Biochemist: The target is the tail assembly chaperone from Streptomyces: MAEATSIEALQAEAEEKYPGLPLELGGGKTVTLKNILRLSEIAQRNVIVLIDSLKSADPGDKAAEGTDYAADLERQKRIVRDLLLLVADDVAAIKDQVEEWDLGLLLLVMEKWQSVTQLPEASGSPS

The starting minibinder is: SEEIKKEIKRKIKYYSKQVDKYAYLADNADPVPGEDPRIYKIKNLIKYLKNNVALLINIIKLQQ

The predicted pose of the binder on its target:
Amino acid sequence: MAEATSIEALQAEAEEKYPGLPLELGGGKTVTLKNILRLSEIAQRNVIVLIDSLKSADPGDKAAEGTDYAADLERQKRIVRDLLLLVADDVAAIKDQVEEWDLGLLLLVMEKWQSVTQLPEASGSPS
Amino acid sequence: SEEIKKEIKRKIKYYSKQVDKYAYLADNADPVPGEDPRIYKIKNLIKYLKNNVALLINIIKLQQ
């Protein structure tokens, strides 16, 4: 006899099939950076728009930003921080720490998050 | 020293090419069959980010 499938059971299955990146923040706090396939459609869109803005700075205020490479680095750091907040399952838990992370840590977290996103099928095929 | 500046200039040239490559791929590459095209776009943009940060760092170093 086939058993009915609950939404709760399917959400548990989706978490295994499309894993996020769990981060231990210290003090017993943990946050998960969600797989893009687990985000709402609006959040997915915002992620794409935000990360796409890395490619070219619109020169809205060229005197303040467009001629200063250090300012461009700061802009890119801010974009990465905002991206991490968009994909976090608990913004309040990570918000203050993300502001403290240096560039090297931000890049490493981004790389690890992208790596998780790259492997949606490998671990979801238990047969 | 002059050797350090020469190496920084080589890195700038290399990372500039990588930036152009991944900017292009993010908008124009076909995804691997079975892979979500949004995931593939994000993958290339993160590679763009890494190389662009390295580029900017080396430009800043050269200006010092």

Structural biologist: Every structure and binding outcome here comes from prediction rather than measurement.

Biochemist: The first trial is K50D. Binder K50 forms a salt bridge with target E111. Is the mutation bad news for binding?

Structural biologist: Yes, very bad news in the prediction. No reliable pose emerges. Aspartate probably replaces attraction to E111 with repulsion.

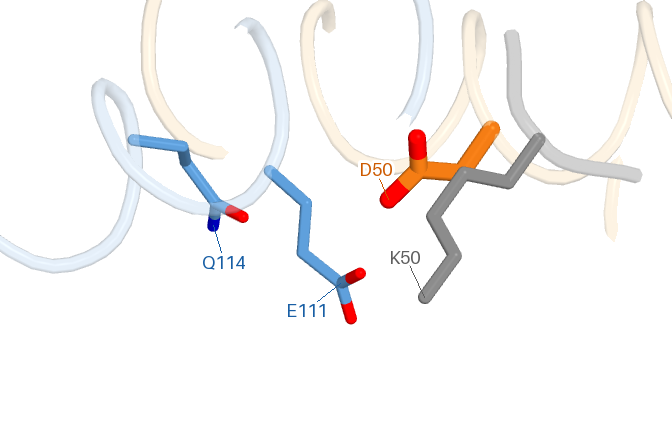
K50D near target E111 and Q114, with the old side chain gray, the new one orange and target residues blue. The close-ups each come from a single predicted structure, whose polar contacts are dashed; the text counts only contacts that most of the models share.

Biochemist: Binder loop residue G34 only grazes target E121. Is G34R likely to reinforce the interaction?

Structural biologist: No, it is predicted to undermine it severely, leaving the binder's placement uncertain. The loop may need backbone angles that glycine adopts most easily.

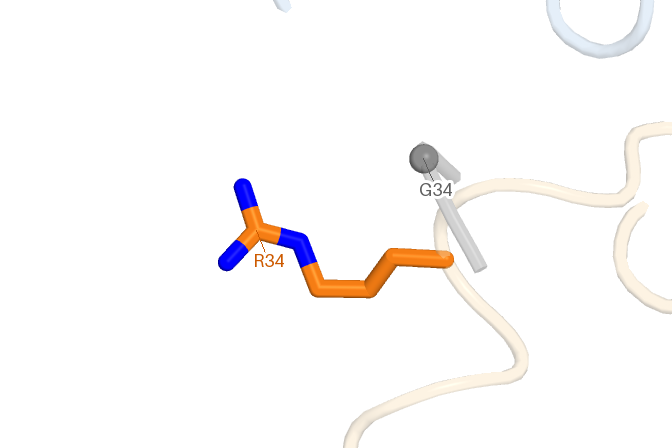
G34R, laid onto the earlier pose, with no target residue close enough to draw.

Biochemist: N52, on the binder's second helix, brushes target Q76. Which direction does binding move with N52K?

Structural biologist: Upward, in the model, making this the baseline. Lysine rests against Q76 and forms a salt bridge with target D72, which plausibly explains the gain. The pose also shifts, and binder K50 loses its bridge to target E111.

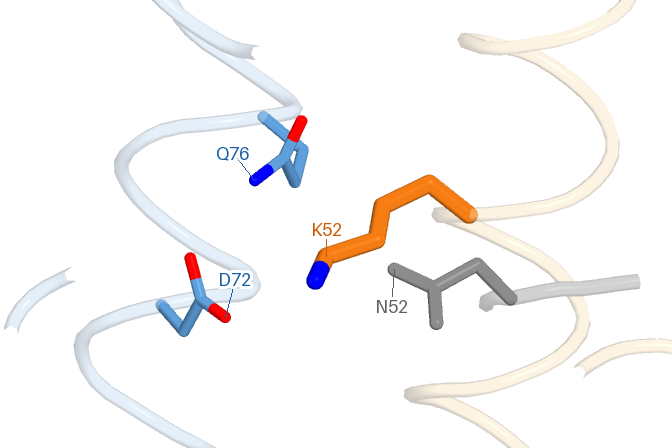
N52K with target D72 and Q76.

Biochemist: Binder K43 skims target L119, while binder L45 lies against target I48, I51, D52 and K55. Is K43H/L45W bad news?

Structural biologist: Yes, predicted binding weakens. Histidine meets target Q118 and makes a backbone hydrogen bond with Q114; tryptophan contacts target I51, L54 and K55. Binder Y48 loses target K55, perhaps through crowding, but neither mutation can be blamed alone.

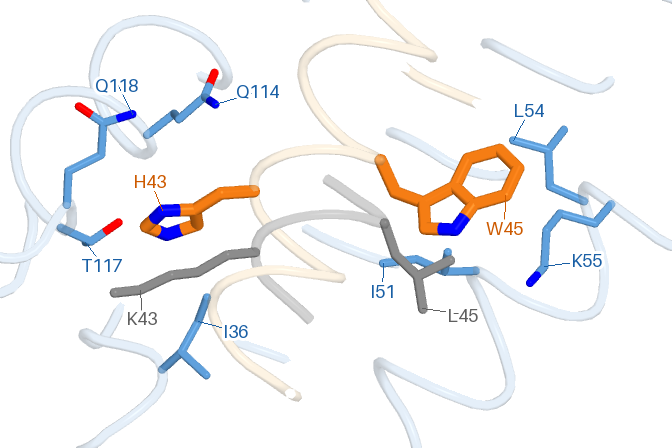
K43H/L45W with target residues including I51, L54, K55, Q114 and Q118.

Biochemist: Binder K41 touches target I48 and pairs with D52; binder V53 sits against target Q76 and L107. Is K41Y/V53I likely to strengthen the interaction?

Structural biologist: No, it is expected to weaken it greatly. Tyrosine finds no lasting contact, isoleucine keeps valine's partners, and the pose shifts, bringing binder K9 and I12 onto target Y69. Either mutation could be responsible.

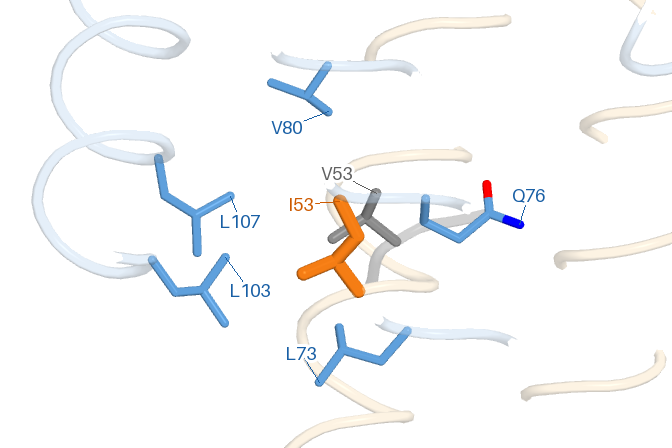
V53I, from K41Y/V53I, with target L73, Q76, V80, L103 and L107.

Biochemist: Where does binding go with K41S alone, replacing that same partner of target I48 and D52?

Structural biologist: Sharply downward, by prediction. Serine, like tyrosine, holds no stable contact. The site seems to suit lysine's long, flexible chain and positive tip.

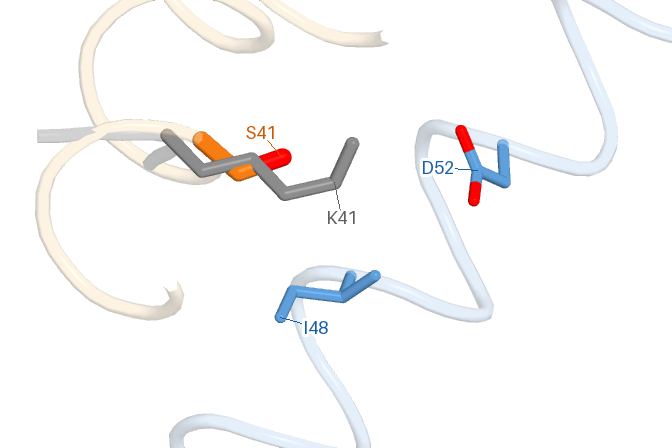
K41S with target I48 and D52.

Biochemist: Binder I39 rests on target L37, and binder K50 now only brushes target M110, E111 and Q114. Does I39W/K50R hurt binding?

Structural biologist: Yes, badly in the model, which gives no dependable pose. Arginine preserves the charge, so added bulk is a possible cause, at either position.

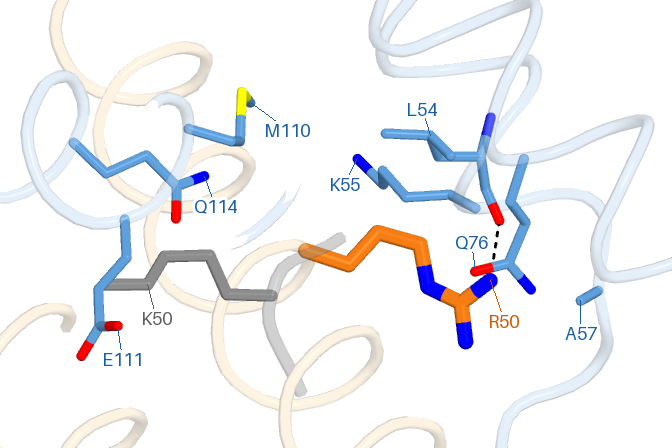
K50R, from I39W/K50R, with target residues including M110, E111 and Q114.

Biochemist: Is V53I by itself likely to reinforce the interaction, where valine meets target Q76 and L107?

Structural biologist: No, the prediction is far worse, with no trustworthy pose. Isoleucine adds just one carbon, suggesting that this spot has little spare room.

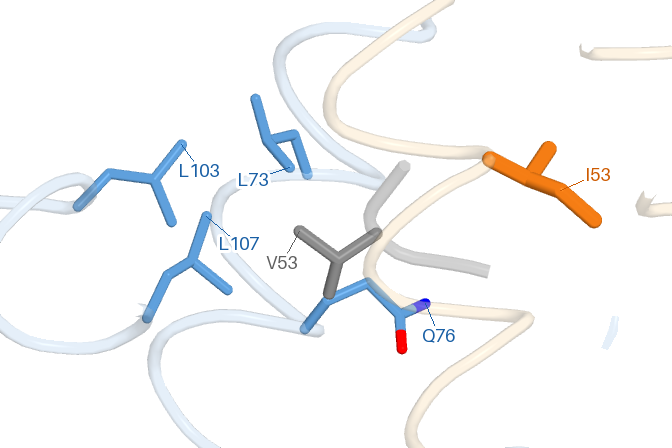
V53I, laid onto the earlier pose, with target L73, Q76, L103 and L107.

Biochemist: D27, on the binder's first helix, bridges to target K55 but lies near the like-charged target D52. Which way does D27Y move binding?

Structural biologist: Steeply downward, as computed. Tyrosine lies against K55 without a salt bridge, and binder K41 loses target I48. The charge pair probably matters more than relief from repulsion.

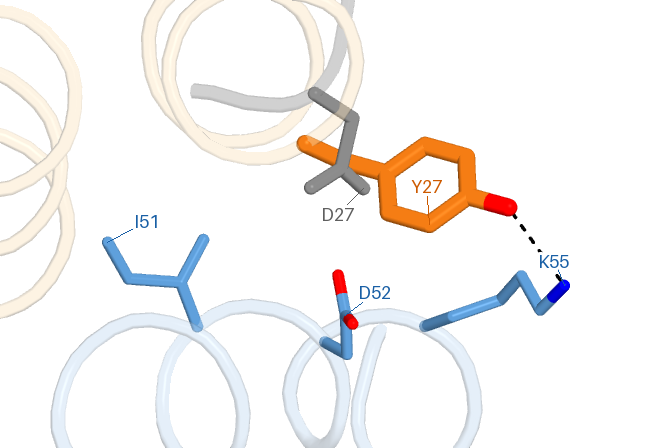
D27Y, with the old binder laid onto the new pose, beside target I51, D52 and K55.

Biochemist: Binder K50 lightly touches target M110, E111 and Q114; binder K52 pairs with target D72 and contacts Q76. Is K50Q/K52Q bad news?

Structural biologist: Yes, predicted binding falls a long way. In a shifted pose, binder Q50 meets target Q118 and makes a backbone hydrogen bond with Q114, while binder Q52 scarcely reaches target Q76. The lost salt bridge may contribute, though this trial cannot separate the mutations.

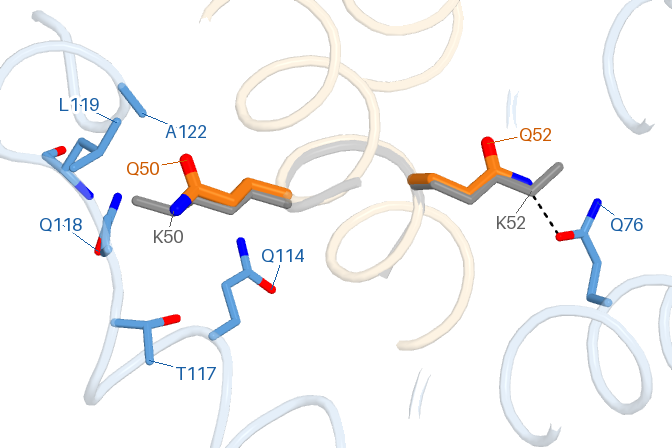
K50Q/K52Q, with the old binder laid onto the new pose, near target residues including Q76, Q114 and Q118.

Biochemist: Binder K11 and Y14 have no consistent target contact. Is K11Q/Y14L likely to strengthen binding?

Structural biologist: No, it is predicted to weaken it. Neither replacement engages the target steadily, so the contacts don't explain this.

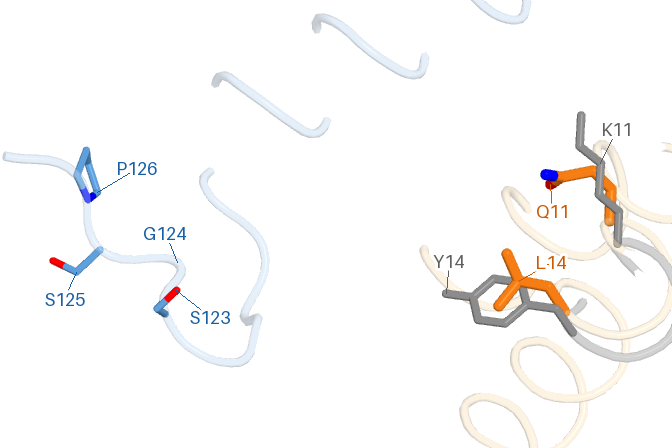
K11Q/Y14L with target S123, G124, S125 and P126.

Biochemist: Binder A23 sits against target K55. Which direction does A23Q take binding?

Structural biologist: Far downward in the prediction, with no convincing pose. A longer side chain might disturb K55 and its pairing with binder D27.

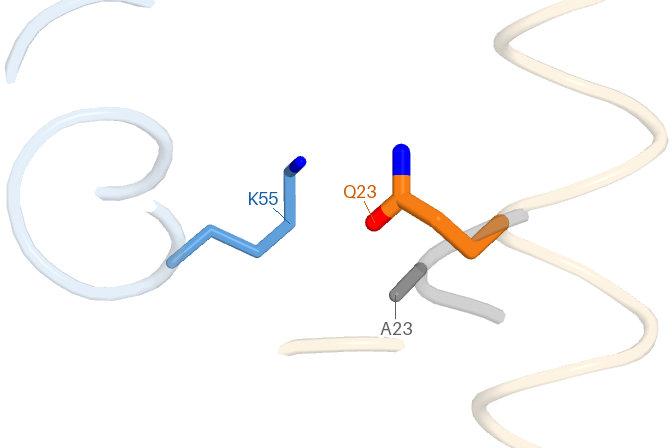
A23Q, laid onto the earlier pose, with target K55.

Biochemist: Neither P31 in the binder's loop nor A54 in its second helix keeps contact with the target. Is P31K/A54L bad news?

Structural biologist: No, the model makes it good news, and both join N52K in the baseline. Lysine finds no regular partner, and leucine just grazes target L107. Extra hydrophobic cover might help, but such thin contact cannot assign the credit.

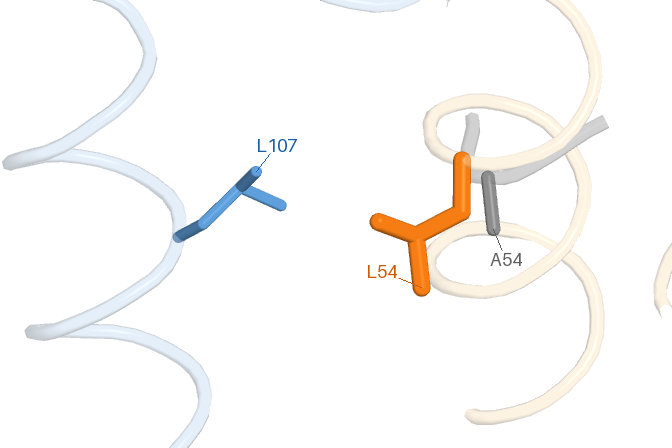
A54L, from P31K/A54L, with target L107.

Biochemist: Binder A23 now only skims target K55, while binder D27 still bridges to it near target D52. Is A23F/D27V likely to reinforce the interaction?

Structural biologist: No, it is expected to undermine it. Phenylalanine leans on K55, but valine has no lasting contact. As with D27Y, losing the salt bridge is a plausible cost, although the phenylalanine may also matter.

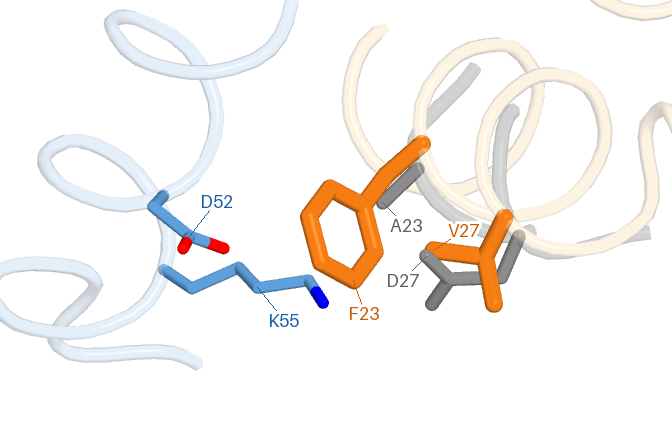
A23F/D27V with target D52 and K55.

Biochemist: Binder L56 nestles against target Y69, D72, L73 and Q76. Where does L56T send binding?

Structural biologist: Upward, by prediction, so it enters the baseline. Threonine keeps Y69, L73 and Q76 and adds a hydrogen bond to Q76. Its methyl and hydroxyl probably suit this partly polar patch. The gain comes despite binder K41 losing its bridge to target D52, and binder K52 leaving target Q76.

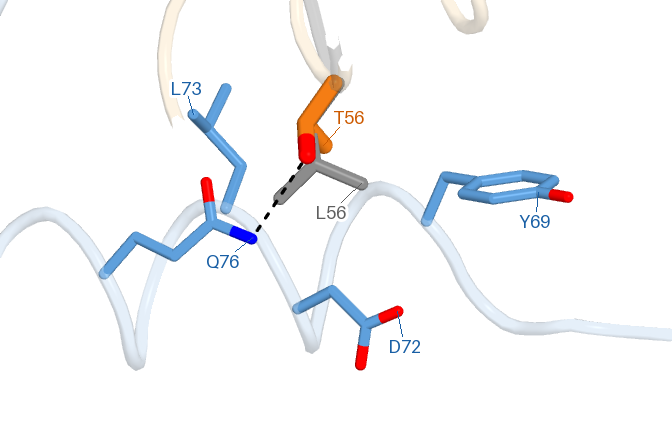
L56T with target Y69, D72, L73 and Q76.

Biochemist: Binder D27 remains paired with target K55, close to target D52. Is D27E bad news?

Structural biologist: No, neither good nor bad: predicted binding is about the same, and the baseline keeps aspartate. Glutamate retains both the salt bridge and the nearby like charge, suggesting that charge counts more than length here.

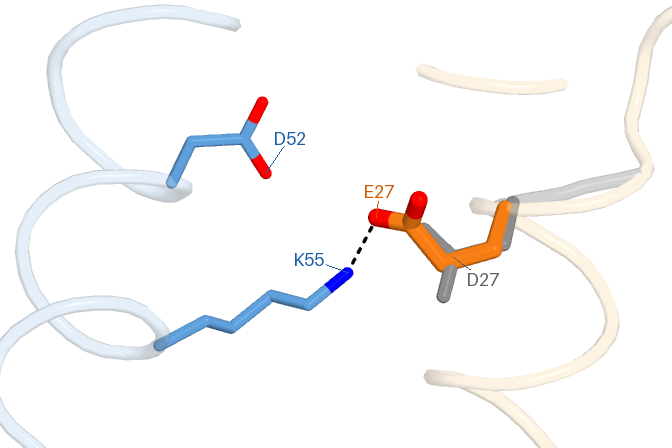
D27E with target D52 and K55.

Biochemist: Which design ranks best overall?

Structural biologist: The one carrying P31K/N52K/A54L/L56T, predicted to bind far better than the start, with a confidently modelled interface: SEEIKKEIKRKIKYYSKQVDKYAYLADNADKVPGEDPRIYKIKNLIKYLKNKVLLTINIIKLQQ

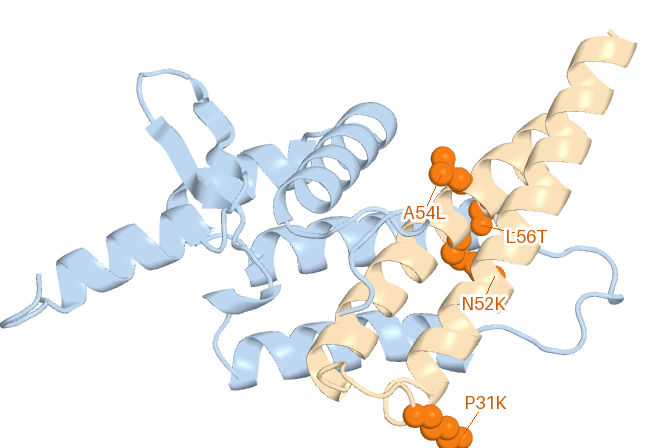
The whole final complex, target pale blue and binder pale orange, with the side chains changed by P31K/N52K/A54L/L56T as orange spheres.

Biochemist: So what does this target want from a binder?

Structural biologist: The predictions favor a hydrophobic stripe along the binder's second helix. Binder I39, I42, L45 and Y48 cover target I36, L37, I48, I51 and L54. Binder I46 and L49 reach target W113, I79, V80 and M110. A compact valine at binder 53 meets target L107, and binder I57, I59 and I60 continue across target Y69, L73 and L103.

Around that stripe, they favor an acid at binder 27 for target K55, threonine at 56 for target Q76, and lysines at 41 and 52. In the final model, binder K41 rests on target I48, binder K52 pairs with target D58 rather than D72, and binder R38 pairs with target E41. Binder K31 and L54 are supported only as a pair.

They disfavor an acid at binder 50, an uncharged residue at 27, serine at 41, arginine in place of the loop's G34, and extra bulk at 23 or 53.